# Mutating an antibody Fv against a Caballeronia PDZ domain-containing protein

The surface covered by the starting antibody had two main parts: a helix bearing aromatic and aliphatic side chains and an arginine, and a neighbouring loop rich in acidic residues. It belonged to a PDZ domain-containing protein from Caballeronia, of which this sequence may be one domain. All structures and binding effects here were predicted from modelled interfaces, and none was measured.

Target sequence: MRQDIEVGDHLLAINVEQKYNPADKAEAIGFNVRVIVTRHDGMPVRGSTLAEDSGELTGAHGPYTTVADAIAHGESWGRHFVARILGGAV

Starting Fv: VH: EVQLVESGGVVVQPGGSLRLSCAASGFTFSDHIMSWVRQAPGKGLEWVSLITQRGGFTYYADSVKGRFTISRDNSKNSLYLQMSSLRAEDTALYYCASEKFVVNSGPSWFMDVWGKGTTVTVSS VL: DIQMTQSPSSLSASVGDRVTITCQASQVISRDLNWYQQKPGKAPKLLIYDATSLHTGVPSRFSGSGSGTDFTFTISSLQPEDIATYYCQQTYTAPWTFGPGTKVDIK

Binder residues are marked HC (heavy chain) or LC (light chain), and all others belong to the target. Numbering is sequential along each chain and follows no antibody scheme.

At the start, CDR-H2 lay against the acidic loop at E52, D53 and S54, while HC D31 formed a salt bridge with R34. CDR-H3 covered the helix at H73, W77, H80 and F81, and the light chain met R84 and I85. This Fv was the first running best.

## Design 1: HC G56K + HC V103P

HC G56K + HC V103P on the binder: predicted binding sharply down against the running best. The backbones of HC G56 and HC V103 had hydrogen-bonded to E52 and H73, respectively. The variant had no reliable pose, so its contacts were unknown. Replacing glycine restricts a turn, and proline lacks a backbone NH, so either mutation could have disturbed those bonds.

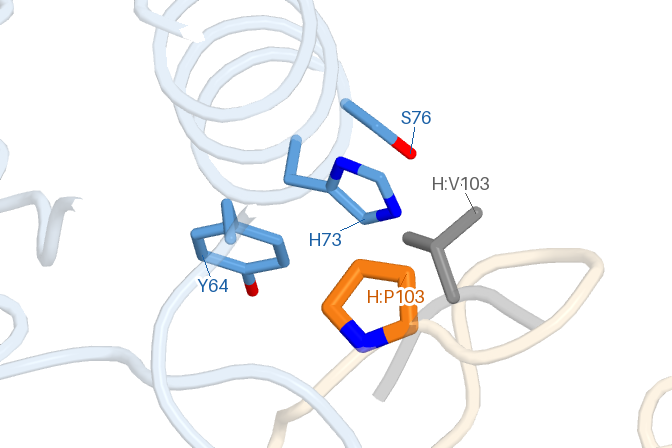
HC V103P, overlaid on the earlier pose near Y64, H73 and S76, with the old side chain gray, the new one orange and target residues blue. Throughout, dashed lines are the polar contacts of just the one model drawn; the text counts only contacts that most of the models share.

## Design 2: HC T58V + HC F101W

The model suggested that HC T58V + HC F101W left affinity far lower than before. HC T58 had only grazed R46, while HC F101 had rested on W77. The new complex could not be placed with confidence. A larger ring might have crowded the helix, but its effect was inseparable from that of the lost threonine hydroxyl.

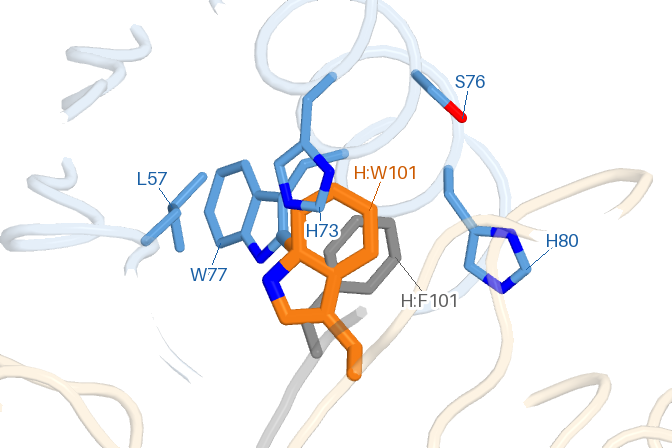
HC F101W with target residues H73, S76, W77 and H80.

## Design 3: HC F57Y + LC Y92I

With HC F57Y + LC Y92I applied, predicted binding was reduced. HC F57 had sat against V45, R46 and L86, and LC Y92 had lain along R84, also bonding to it through the backbone. No dependable pose emerged. Isoleucine may have been a poor substitute for a flat ring beside arginine, or the added hydroxyl may have fitted badly.

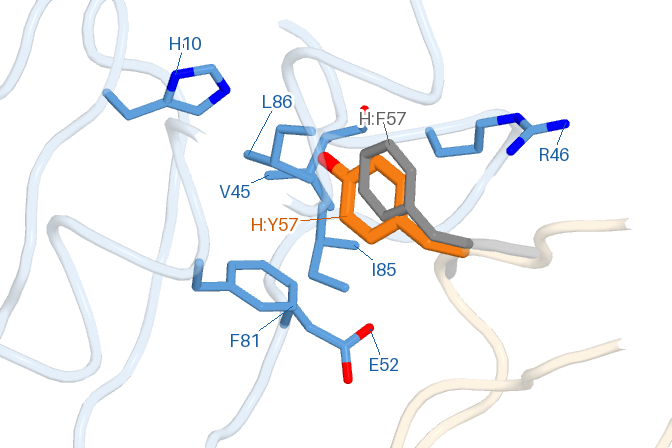
HC F57Y, overlaid on the earlier pose near V45, R46, E52 and L86.

## Design 4: HC G56D + LC D32W

Introducing HC G56D + LC D32W was predicted to lower binding greatly. The binding mode was unresolved, but chemistry suggested two problems. Aspartate put a negative charge where the HC G56 backbone had bonded to acidic E52, and tryptophan removed the carboxylate through which LC D32 had paired with R84.

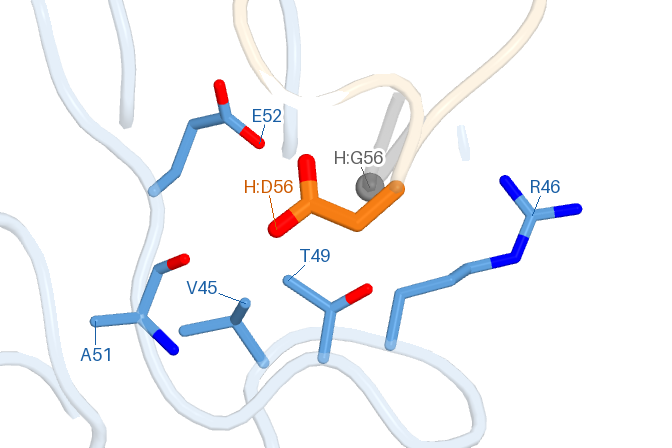
HC G56D, overlaid on the earlier pose near R46, T49 and E52.

## Design 5: HC D31N + HC F57T

HC D31N + HC F57T on the binder: computed binding up against the running best. HC N31 gave up the R34 salt bridge but still touched G55 and E56 and bonded to the E56 backbone. HC T57 lost the ring's contacts with V45 and L86, kept R46, and hydrogen-bonded to E52 through both side chain and backbone.

Nearby, HC Q53 and HC R54 lost their backbone bonds to E52, while HC Y59 gained a bond to R46 and HC I33 reached I85. A small hydroxyl side chain plausibly suited the E52 carboxylate, although neither mutation was tested alone. Both were carried forward in the new running best.

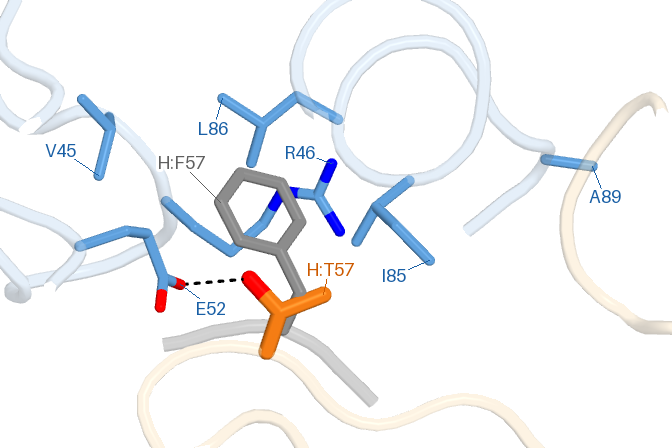
HC F57T with target residues V45, R46, E52 and L86.

## Design 6: HC G56L + HC T57F

The model suggested that HC G56L + HC T57F left affinity lower than before. HC G56 had only brushed the target, whereas leucine contacted L50, A51 and E52 and made a backbone bond to E52. HC F57 leaned on E52 and L86 but lacked both of threonine's hydrogen bonds, and HC Q53 lost hold of S54. The added nonpolar contact apparently did not repay these polar losses.

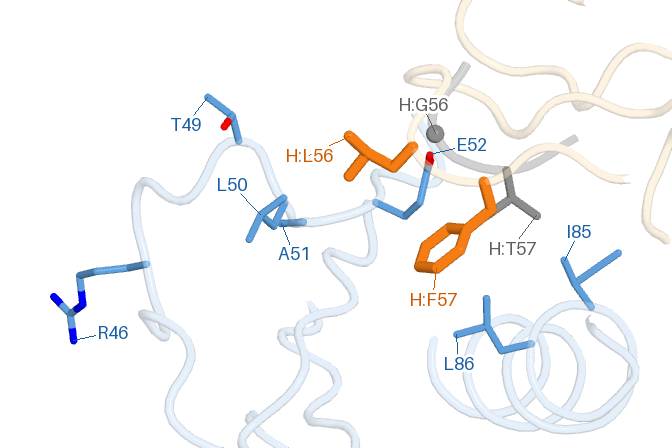
HC G56L + HC T57F with target residues L50, A51, E52 and L86.

## Design 7: HC N31L + HC P107Y

With HC N31L + HC P107Y applied, predicted binding was greatly reduced. HC N31 had bonded to the E56 backbone, and HC P107 had rested against H80. No trustworthy pose showed what replaced these contacts. Leucine has no hydrogen-bonding side chain, and exchanging proline for bulky tyrosine might have reshaped CDR-H3.

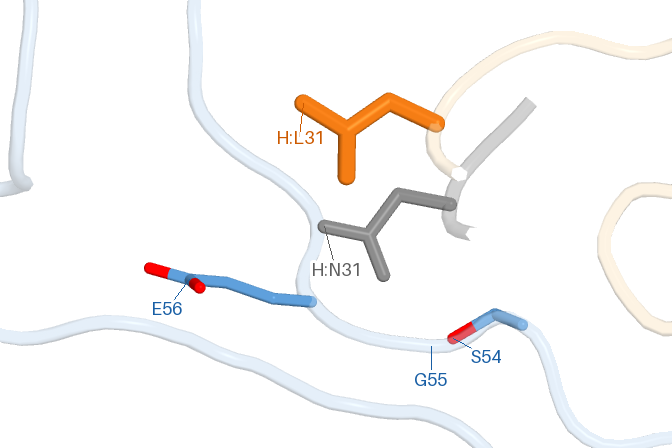
HC N31L with target residues S54, G55 and E56.

## Design 8: HC T52I + LC T56V

Introducing HC T52I + LC T56V was expected to lower binding substantially. HC T52 had hydrogen-bonded to E52 and touched F81, while LC T56 had made no persistent contact. The variant's placement was uncertain. Losing a hydroxyl beside E52 seemed the likelier cause, though an indirect light-chain effect remained possible.

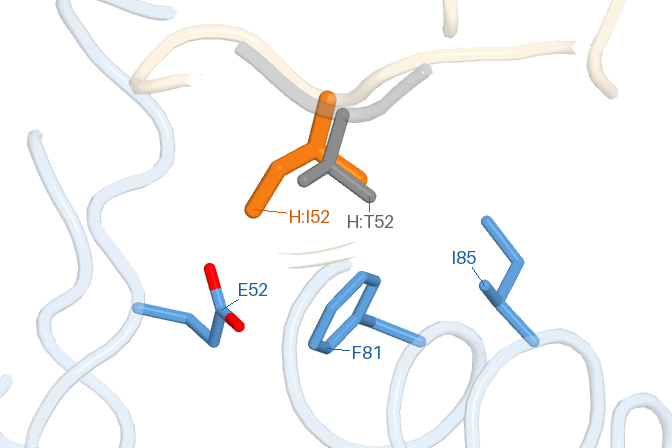
HC T52I with target residues E52, F81 and I85.

## Design 9: HC T58I + HC Y59R

HC T58I + HC Y59R on the binder: modelled binding up against the running best. HC position 58 had no lasting target contact before or after. HC Y59 had bonded to R46 and the backbones of I85 and G88, and had lain against I85, G88 and A89. Arginine instead bonded to the I85 and L86 backbones, despite the like charge of nearby R46.

HC T57 also reached L86, HC I33 met F81, and LC W96 met R84. Arginine can donate hydrogen bonds to carbonyls exposed at a helix end, but the gain could also have come from this resettling of its neighbours. The pair joined the running best.

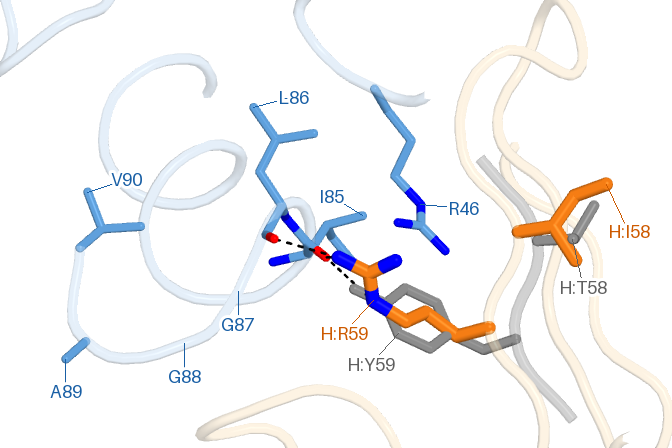
HC T58I + HC Y59R with target residues R46, I85, L86 and A89.

## Design 10: HC R59T + LC D32E

The model suggested that HC R59T + LC D32E left affinity higher than before. HC T59 surrendered arginine's bonds and only skimmed A89, but it removed the positive charge beside R46. LC E32 kept the R84 salt bridge and added packing against that residue, plausibly through its extra methylene.

HC K65 and LC A94 gained bonds to the backbones of V90 and A89, respectively, and HC V102 reached A60. A smaller HC residue 59 may have let the target's tail approach, although the two mutations' contributions were not separated. This design became the running best.

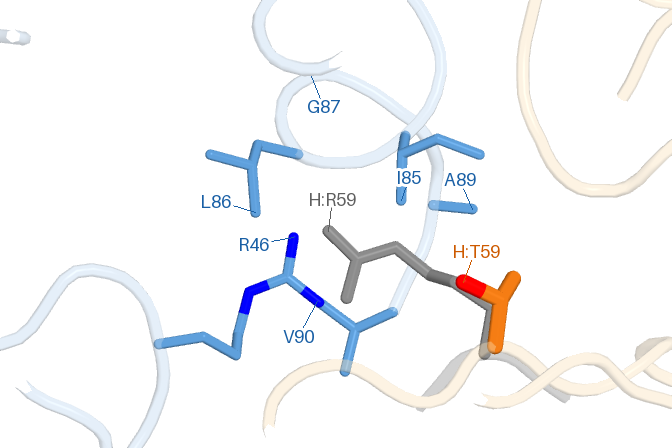
HC R59T with target residues R46, I85, L86 and A89.

## Design 11: HC T57I + HC V103I

With HC T57I + HC V103I applied, computed binding was much reduced. HC I57 stayed against I85 and L86 but lost both bonds to E52. HC I103 kept valine's contact with H73 and added S76. HC Q53 and HC R54 regained backbone bonds to E52, while the bonds to A89 and V90 disappeared. Since isoleucine preserved the packing at HC position 57, the result pointed to the value of threonine's hydroxyl, without isolating it.

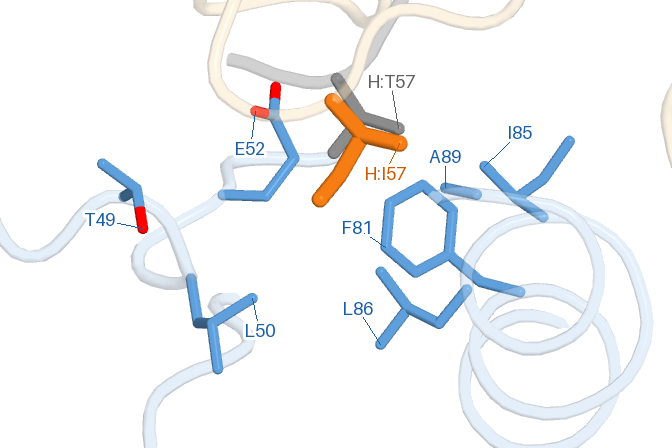
HC T57I with target residues E52, I85 and L86.

## Design 12: HC T59Y + HC V102W

Introducing HC T59Y + HC V102W was predicted to lower binding steeply. Where threonine had hardly met the target, HC Y59 bonded to R46 and the I85 backbone and pressed against I85. HC W102, like valine, contacted A60. However, the bonds to A89 and V90 were lost, as was the contact between HC T57 and L86. Either large ring may have shifted the fit at a cost that outweighed the local gains.

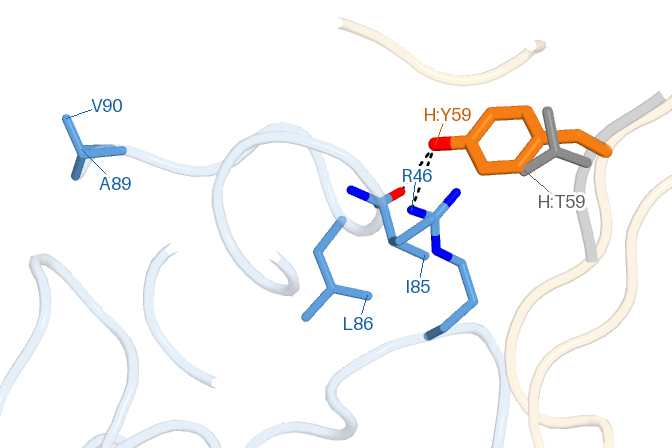
HC T59Y with target residues R46, I85, A89 and V90.

## Design 13: HC Q53P + HC T57F

HC Q53P + HC T57F on the binder: predicted binding far down against the running best. HC Q53 had bonded to the S54 backbone and HC T57 to E52. No convincing pose was found. Neither new side chain could hydrogen-bond, so the pair probably weakened two attachments to the acidic loop at once.

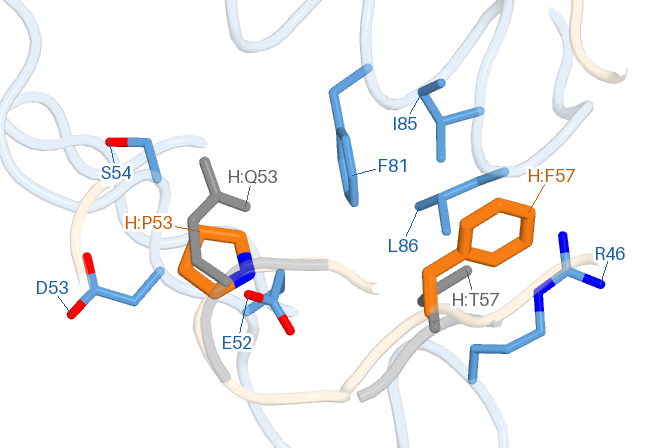
HC Q53P + HC T57F with target residues E52, D53, S54 and L86.

## Design 14: HC F101K + HC P107A

The model suggested that HC F101K + HC P107A left affinity much lower than before. HC F101 had covered S76, W77 and H80, with HC P107 also against H80. The variant did not settle into a credible pose. Lysine put a charge on a largely aromatic patch, while alanine offered less surface and rigidity than proline, so either could have loosened CDR-H3.

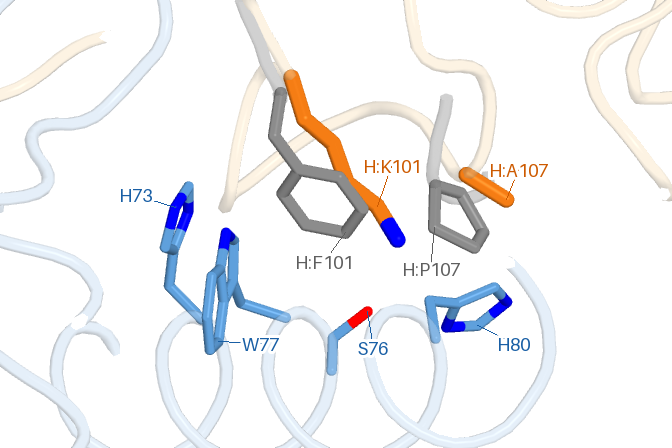
HC F101K + HC P107A, overlaid on the earlier pose near S76, W77 and H80.

## Design 15: HC F101W + LC Y92Q

With HC F101W + LC Y92Q applied, expected binding was reduced. HC W101 contacted the same three helix residues as phenylalanine. LC Q92 lost tyrosine's packing and backbone bond with R84, retaining only a glancing contact, and LC W96 also let go of R84. The weaker hold on this arginine was the more visible explanation, though tryptophan may have contributed.

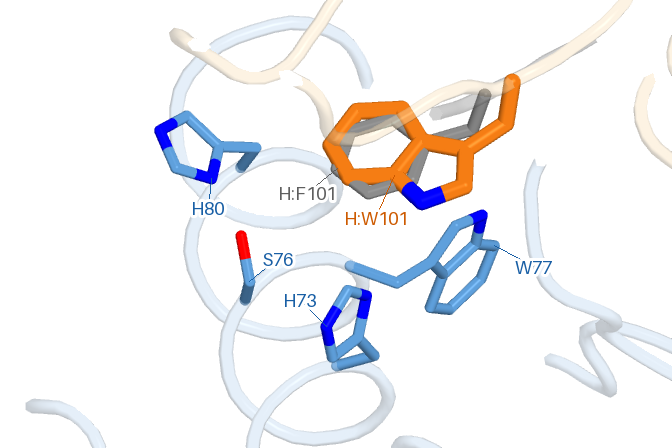
HC F101W with target residues H73, S76, W77 and H80.

## The final design

Design 10 was the best overall, with a confidently modelled interface and predicted binding far above the start. Its net mutations were HC D31N + HC F57T + HC T58I + HC Y59T + LC D32E.

Final Fv: VH: EVQLVESGGVVVQPGGSLRLSCAASGFTFSNHIMSWVRQAPGKGLEWVSLITQRGGTITYADSVKGRFTISRDNSKNSLYLQMSSLRAEDTALYYCASEKFVVNSGPSWFMDVWGKGTTVTVSS VL: DIQMTQSPSSLSASVGDRVTITCQASQVISRELNWYQQKPGKAPKLLIYDATSLHTGVPSRFSGSGSGTDFTFTISSLQPEDIATYYCQQTYTAPWTFGPGTKVDIK

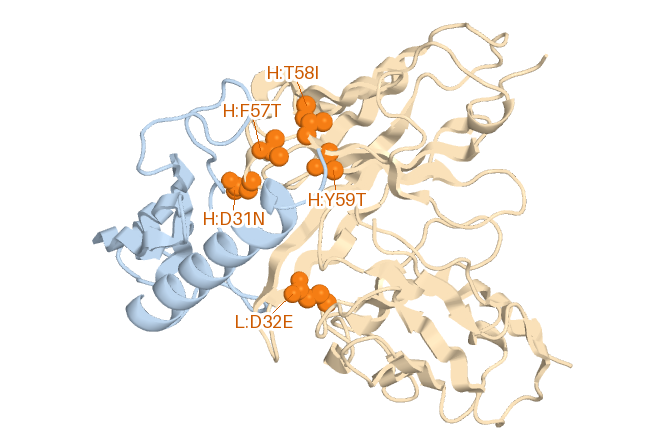
The whole final complex, with the target pale blue, the binder pale orange and side chains that differ from the start as orange spheres.

## What the target wants from a binder

Because mutations came in pairs, these preferences are inferences. Along the acidic loop, the predictions favored hydrogen-bonding side chains: threonines at HC 52 and 57 for E52, HC Q53 for the S54 backbone and HC N31 for the E56 backbone. HC R54 supplied a salt bridge to D53, and glycine remained preferred at HC 56.

On the helix, they favored HC F101, HC V103, HC P107 and HC W109 covering H73, S76, W77 and H80. R84 was best served by the carboxylate of LC E32 with the rings of LC Y92 and LC W96 alongside. Near the tail, a small HC T59 accompanied bonds to the A89 and V90 backbones.

The predictions disfavored trading the hydroxyls near E52 for nonpolar groups, adding a side chain at HC 56, placing proline at HC 53 or 103, charging HC 101, enlarging the CDR-H3 contact residues, and removing the acid or the tyrosine beside R84.